# Side-chain changes in a minibinder against CbiO

The target was the cobalt import ATP-binding protein CbiO from the Asgard group.

Target sequence: MDNVSLKIEQNSIYALIGNNGSGKTTLLRLLVGLLKPDSGSIKIFGEKQNRKKEDLWRIRQRIGFLFQNPDDQLFAPAVGEDVSFGARNLKLPEEEVKKRVDWALKSVDLIDYRNKSPFNLSWGQKKRACLAGLLVLKPDLLILDEPFANLDFKSIKNHLEIIEALRKENEMTILFTTHNLFFVEEWADKMLVLANGGAIFEGIPKDGLASEKVEDLIGSYNKIRELIRKNRV

Starting binder sequence: PSLAERILEKLRRVDPEQAYFFEDKLTYLDAALTNPNARKEVVREILQITAKKLYKLAKKHGNDPELIELAEESEEVARRV

Modelled complex:
Amino acid sequence: MDNVSLKIEQNSIYALIGNNGSGKTTLLRLLVGLLKPDSGSIKIFGEKQNRKKEDLWRIRQRIGFLFQNPDDQLFAPAVGEDVSFGARNLKLPEEEVKKRVDWALKSVDLIDYRNKSPFNLSWGQKKRACLAGLLVLKPDLLILDEPFANLDFKSIKNHLEIIEALRKENEMTILFTTHNLFFVEEWADKMLVLANGGAIFEGIPKDGLASEKVEDLIGSYNKIRELIRKNRV
Amino acid sequence: PSLAERILEKLRRVDPEQAYFFEDKLTYLDAALTNPNARKEVVREILQITAKKLYKLAKKHGNDPELIELAEESEEVARRV
Repeated sequence: MDNVSLKIEQNSIYALIGNNGSGKTTLLRLLVGLLKPDSGSIKIFGEKQNRKKEDLWRIRQRIGFLFQNPDDQLFAPAVGEDVSFGARNLKLPEEEVKKRVDWALKSVDLIDYRNKSPFNLSWGQKKRACLAGLLVLKPDLLILDEPFANLDFKSIKNHLEIIEALRKENEMTILFTTHNLFFVEEWADKMLVLANGGAIFEGIPKDGLASEKVEDLIGSYNKIRELIRKNRV
Repeated sequence: PSLAERILEKLRRVDPEQAYFFEDKLTYLDAALTNPNARKEVVREILQITAKKLYKLAKKHGNDPELIELAEESEEVARRV
């Protein structure tokens, strides 16, 4: 593992870019302590991440990870039950569990589906159910794996409205993966590019999308635009 | 060790990302199996879903015999709930 130094700051939206599978898996393993960088460090909100086992449970409560395929994350016969697992594992009073589950379901616009099977939901609703299950832990950071993939524009708008409300009202930091450079340019405050086990770029999207090093790895939004314009008749 | 603990230990070795998905659910399940106030129908259904997921993962990992045994045990425990 090459030298890895990642800094994630509060109240920001980070786009994470990398080749299929390698950047996402590596980041998950580093963040939850399954992997050690060969050198460097990982800082979340100005704090170095402790690699001792007794602190890993704190990391997992602070960081919600929403994977692209929601079917892997759904385990219960009703949406409300599936959302409740994290809160029940904190051994909170039943009243507080109900309050958190209600809040989480309202936040993702699924309160009316509390008693429905999560397996009968639409793809977008399934992702929102999984997101609610993360929210009950009141995380500081959400990691969203391809949050807009396989959605039409109406569904994308709905997801953005939910995520933006959560970010603003709870001062939550967002890190999302995408292959769509539109969201990198238009939504992210910061851009992180992973390759070969390390970060090759950290900075604002304007600089990253113009960087030859980044373009050589992930392609060029501007060069694709130029190619299209050049060939239009 | 409990069924939940054995499933998690196995998954941490062969499929760490799936272990991450299962951890909260199996932690809940482990506590619920010894709780007389737990809703038995819900616990039974979670065990059945767990078994189904473990069979799928066994196939993904070359028909791993330990994953198959854990899935079969999950079904057996579900019948006793």

All structures, and all gains, losses and neutral effects reported here, were computed rather than measured.

## 1. V42M

Next to the starting design, which was the first baseline, the V42M variant was predicted to bind about equally well. V42, in the binder's third helix, lay against target E81, and methionine did the same. The longer hydrophobic side chain found no new partner, which may explain the lack of effect. Valine was retained.

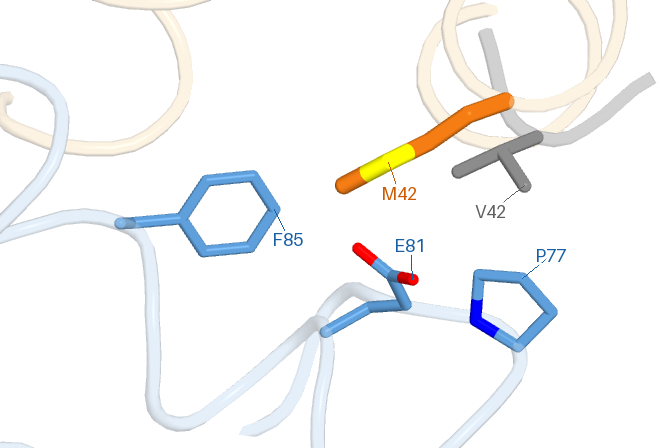
V42M beside target P77, E81 and F85, with the old side chain in gray, the new one in orange and the target residues in blue. In every panel, a dashed line is a polar contact in that particular model; some don't hold up in repeat predictions, and the text doesn't count them.

## 2. T27N

What T27N did to predicted binding was leave it essentially unchanged. T27, in the binder's second helix, rested against target N89, whereas asparagine only grazed it. The new amide formed no hydrogen bond to the target in return, so the threonine contact probably contributed little. The mutation was not adopted.

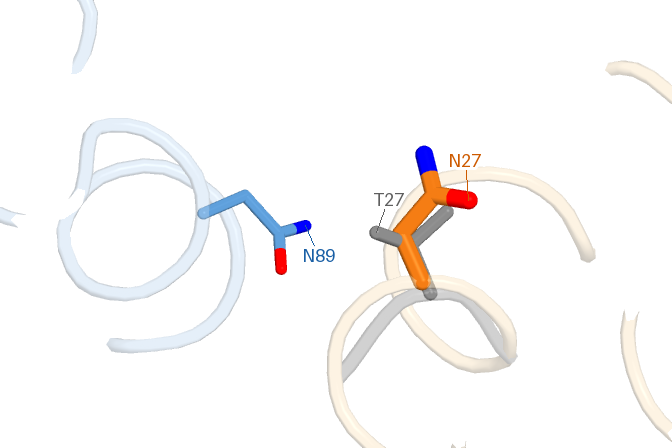
T27N beside target N89.

## 3. I46Y

For I46Y, the prediction was reduced binding. I46, in binder helix 3, contacted target F85. Tyrosine kept that contact and also reached target F75, A76 and P77, while binder I49 picked up P77. A wider footprint is not necessarily a better fit: the ring may have crowded this nonpolar patch or partly buried its hydroxyl without a partner. Isoleucine stayed.

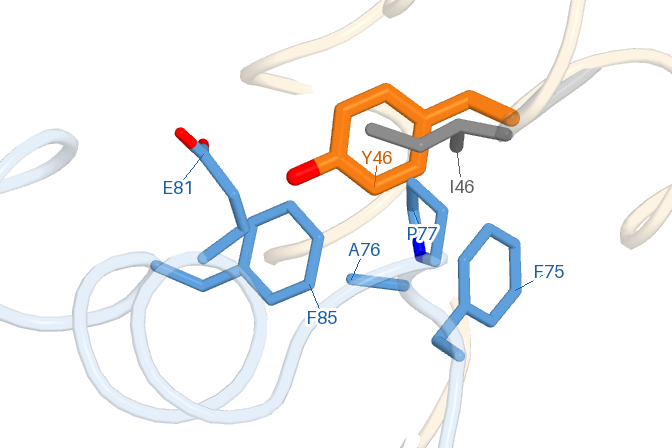
I46Y among target F75, A76, P77, E81 and F85.

## 4. Y28D

Y28D, when placed in the baseline, left modelled binding about where it was. Y28, in binder helix 2, lay against target F85 and R88, and its backbone hydrogen-bonded to target N89. Aspartate preserved all of these interactions. A negative charge near R88 might have offset the loss of the ring, although no salt bridge appeared. The baseline kept tyrosine.

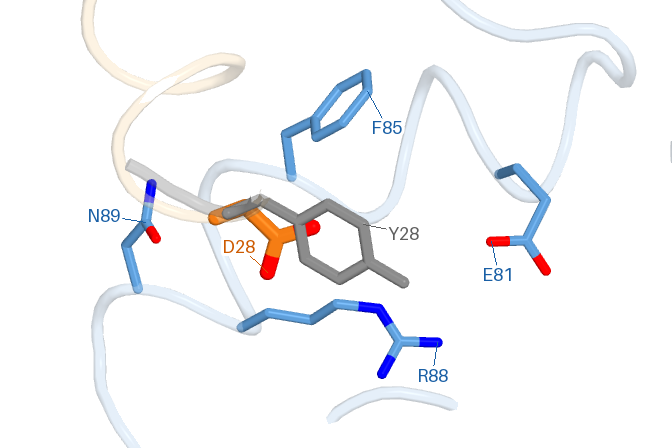
Y28D with target E81, F85, R88 and N89.

## 5. A31E

Compared with the baseline, the A31E variant was expected to bind about as well. A31, in binder helix 2, had no persistent contact with the target, while glutamate reached target K91 and formed a salt bridge. Ion pairs near solvent often barely repay the cost of shedding water and ordering flexible side chains, and that may have applied here. The mutation was not carried forward.

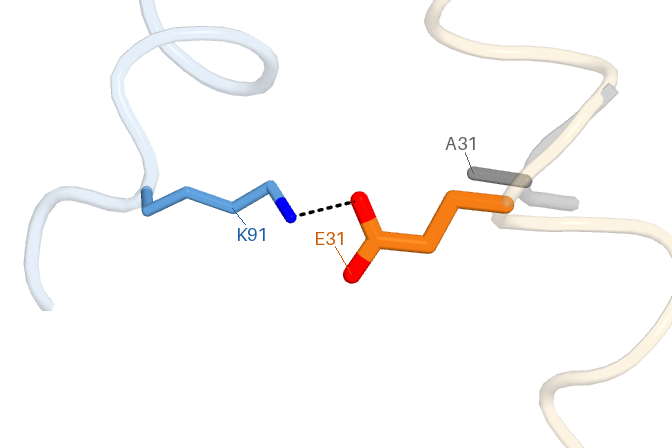
A31E beside target K91.

## 6. Y28L

What Y28L did to predicted binding was weaken it greatly. Leucine still met target F85 and R88, but its backbone no longer hydrogen-bonded to target N89, and binder T27 also lost touch with that residue. A new salt bridge between binder K25 and target D82 did not compensate.

Since aspartate had been tolerated, removal of the ring alone could not account for the result. The branched, nonpolar leucine may instead have shifted this stretch of helix 2 away from N89. Tyrosine remained.

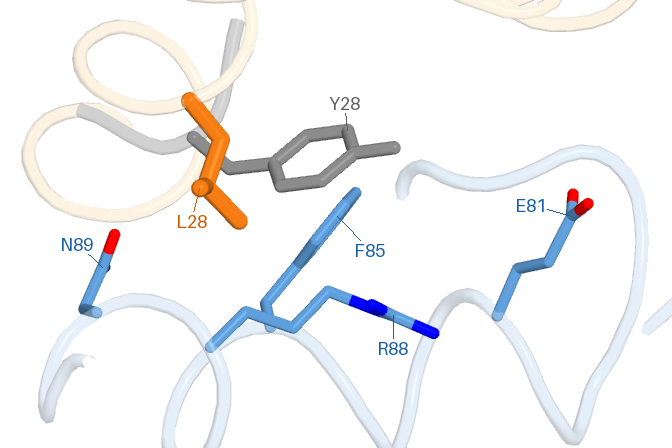
Y28L with target E81, F85, R88 and N89.

## 7. D24E

The prediction for D24E was enhanced binding. D24, in binder helix 2, had engaged the target only through a hydrogen bond from its own backbone to N89. Glutamate kept this bond, settled against target F85 and G86, and hydrogen-bonded to the G86 backbone. With the charge unchanged, the gain most likely came from the reach of the extra methylene group. The D24E variant became the baseline.

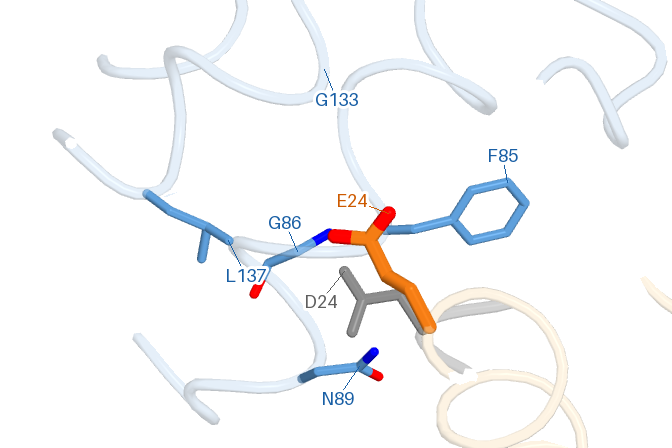
D24E among target F85, G86, N89, G133 and L137.

## 8. E23L

E23L, introduced into the new baseline, shifted computed binding unfavorably. E23, in binder helix 2, had formed a salt bridge with target R60, which leucine exchanged for packing against target L56 and R60. Its binder neighbor E24 lost its contacts with target F85 and G86, including the hydrogen bond to G86.

These losses apparently outweighed the new contacts that binder R12 made with target G33 and L56, and binder Y20 with the backbone of target F65. Glutamate was retained.

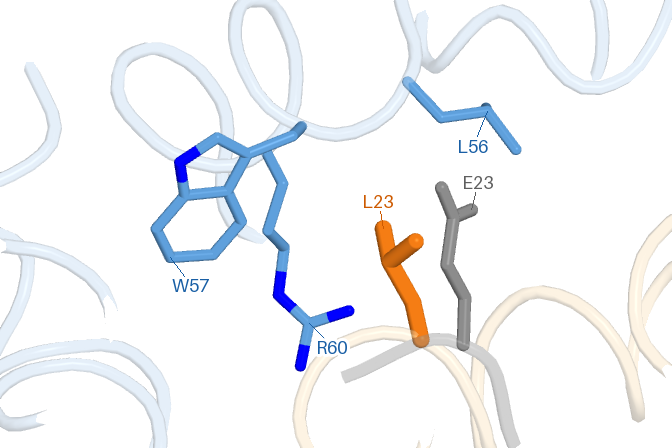
E23L with target L56, W57 and R60.

## 9. E45M

Next to the baseline, the E45M variant was predicted to bind worse. At this position in binder helix 3, both glutamate and methionine lay against target P77. Elsewhere, binder I49 lost contact with target A76, and binder K25 gained a salt bridge to target D82. These modest changes did not clearly explain the decline. The mutation was discarded.

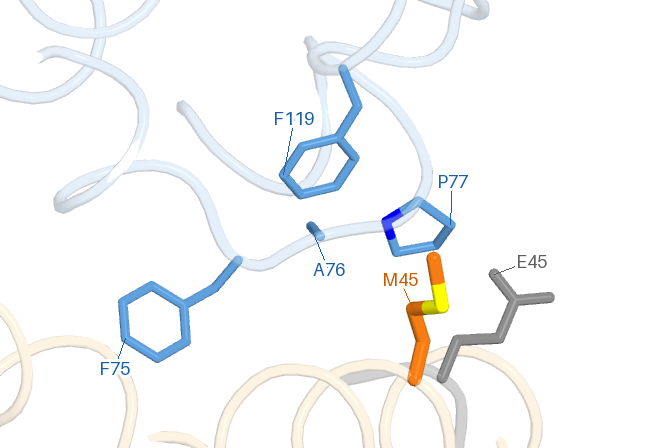
E45M near target F75, A76, P77 and F119.

## 10. T50I

The effect of T50I on modelled binding was to strengthen it. T50, in binder helix 3, had only brushed target F75, whereas isoleucine sat against it. The mutation kept the beta branch but replaced a hydroxyl with a larger hydrocarbon group, plausibly a better match for a phenyl ring.

Binder E24 lost its hydrogen bond to the target G86 backbone, suggesting that this bond was dispensable. T50I joined D24E in the baseline.

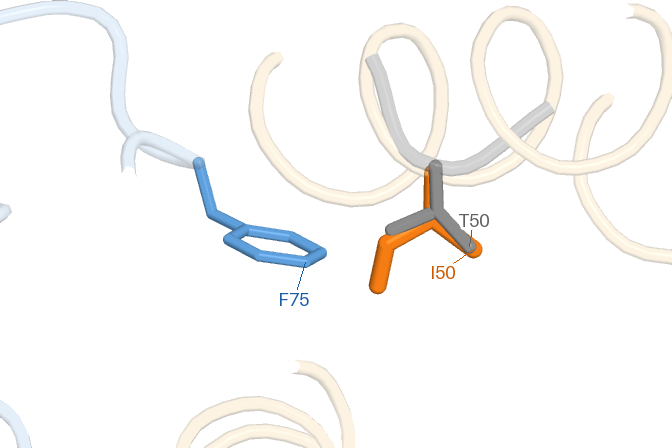
T50I beside target F75.

## 11. Y28H

For Y28H, the computed result was reduced binding. Like tyrosine, histidine contacted target F85 and R88 and kept the bond from its backbone to target N89. Binder I49 additionally reached target P77. The contacts therefore offered no clear reason for the loss. With aspartate tolerated, histidine unfavorable and leucine far more so, neither size nor aromaticity gave a simple rule for this position. Tyrosine stayed.

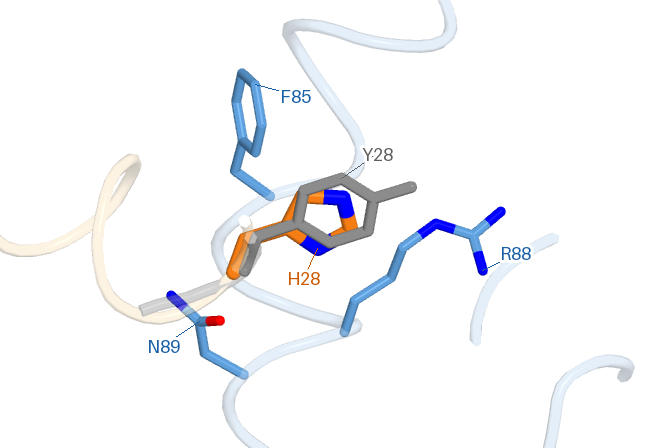
Y28H with target F85, R88 and N89.

## 12. E24F

E24F, when placed in the baseline, shifted predicted binding sharply for the worse. Phenylalanine kept the contact with target G86 and the backbone bond to target N89, but left F85 and reached W57, R60 and L137 on the target. Binder K25 gained a hydrogen bond to the target Q73 backbone. The rigid ring may have been too bulky for a site that suited glutamate, and the missing negative charge may also have mattered. E24 was kept.

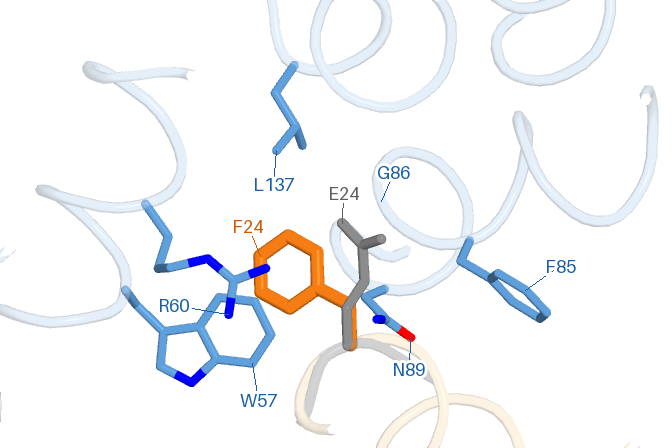
E24F among target W57, R60, F85, G86, N89 and L137.

## 13. I49F

Relative to the baseline, the I49F variant was expected to bind far worse. I49, in binder helix 3, nestled against target F75, A76 and F119. Phenylalanine kept F75 but traded the others for the polar target residues D72 and Q73. Binder F21 lost target D72 and F75, and binder F22 also lost F75.

The larger ring seems to have displaced its own neighbors from the target. New contacts from binder V42 to target F85 and binder I46 to target F75 did not make up for this, and isoleucine was retained.

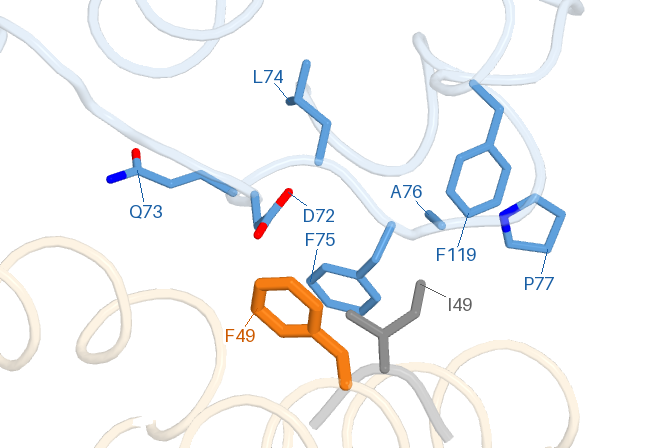
I49F among target D72, Q73, F75, A76 and F119.

## 14. F21I

What F21I did to computed binding was strengthen it. F21, in binder helix 2, contacted target F67, D72, Q73 and F75, and isoleucine met the same residues, so the contacts alone did not explain the gain. A compact aliphatic side chain may have fitted this partly aromatic, partly polar surface with less strain. F21I was carried forward with D24E and T50I.

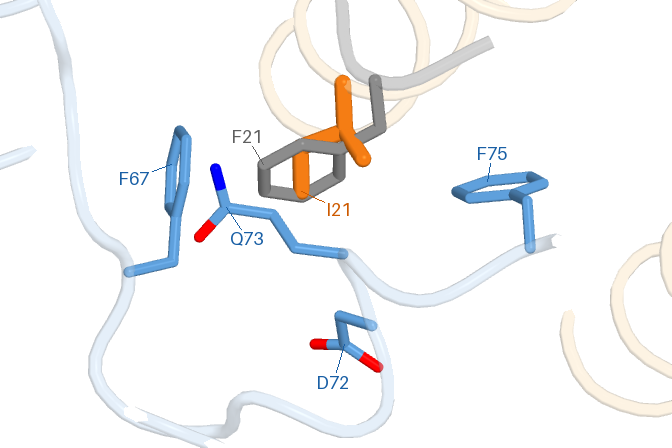
F21I with target F67, D72, Q73 and F75.

## 15. E24R

The prediction for E24R was greatly reduced binding. Arginine kept the backbone bond to target N89 but gave up target F85 and G86, hydrogen-bonding instead to the backbones of target R60 and I63. Binder K25 gained a hydrogen bond to the target Q73 backbone and a salt bridge with target D82.

As with phenylalanine, a larger side chain lacking the negative charge had left F85, and a positive charge near target R60 may have added a penalty. Glutamate remained.

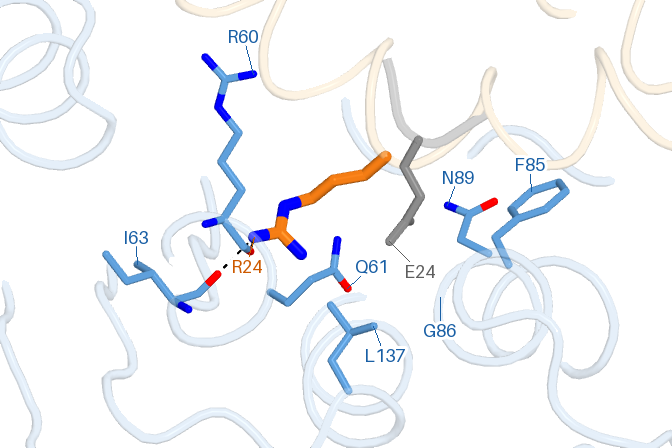
E24R among target R60, I63, F85, G86 and N89.

## 16. Q18L

Q18L, placed in the baseline, left predicted binding about where it was. Glutamine and leucine alike made only glancing contact with target D72 from this position in binder helix 2. The site was probably too peripheral for its polarity to matter much, and the mutation was not adopted.

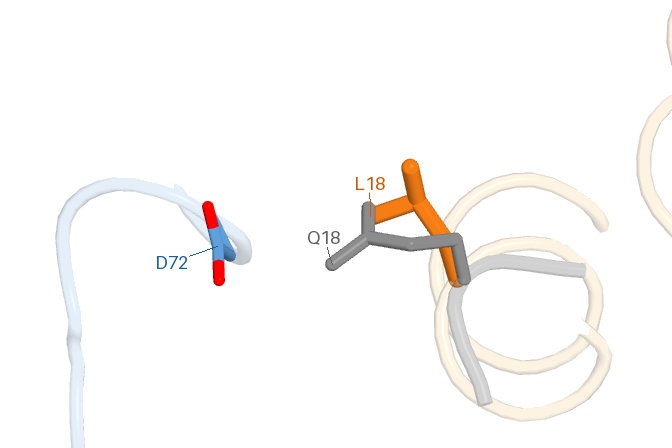
Q18L beside target D72.

## The resulting design and the target's preferences

The best design of the series was F21I/D24E/T50I. It was predicted to bind far better than the starting design, and its interface was modelled with confidence.

Final binder sequence: PSLAERILEKLRRVDPEQAYIFEEKLTYLDAALTNPNARKEVVREILQIIAKKLYKLAKKHGNDPELIELAEESEEVARRV

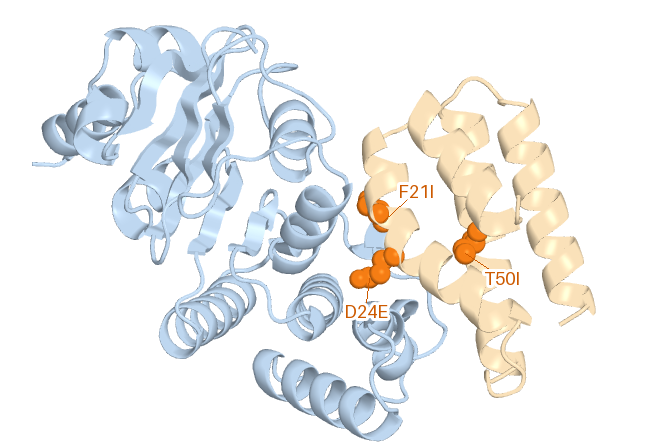
The whole final complex, with the target in pale blue, the binder in pale orange and the F21I/D24E/T50I side chains as orange spheres.

The predictions favored a binder whose second and third helices covered the target's aromatic residues with closely fitting side chains. Binder I21, F22, K25, I49, I50 and K53 surrounded target F75, while binder E24, K25, Y28 and I46 met target F85. Binder Y20 covered target L28, V32, F65 and F67, and binder K53 hydrogen-bonded to the backbones of target D71 and L74, although neither position was varied.

In the binder's hydrophobic contacts, isoleucine was preferred to the aromatic residues tried at 21, 46 and 49, and to threonine at 50. Glutamate was favored at 23, where it paired with target R60, and at 24, where it reached target F85 and G86. It was also favored over methionine at 45, for less evident reasons. Binder position 28 accepted tyrosine or aspartate, both with the backbone bond to target N89 intact, and the mutations at 18, 27, 31 and 42 made little difference.

The predictions argued most strongly against phenylalanine or arginine at binder position 24, leucine at 28 and phenylalanine at 49. They also disfavored leucine at 23, histidine at 28 and tyrosine at 46. Several of these variants gained contacts yet lost predicted affinity, suggesting that a side chain did best here when it fitted its own site without dislodging its neighbors.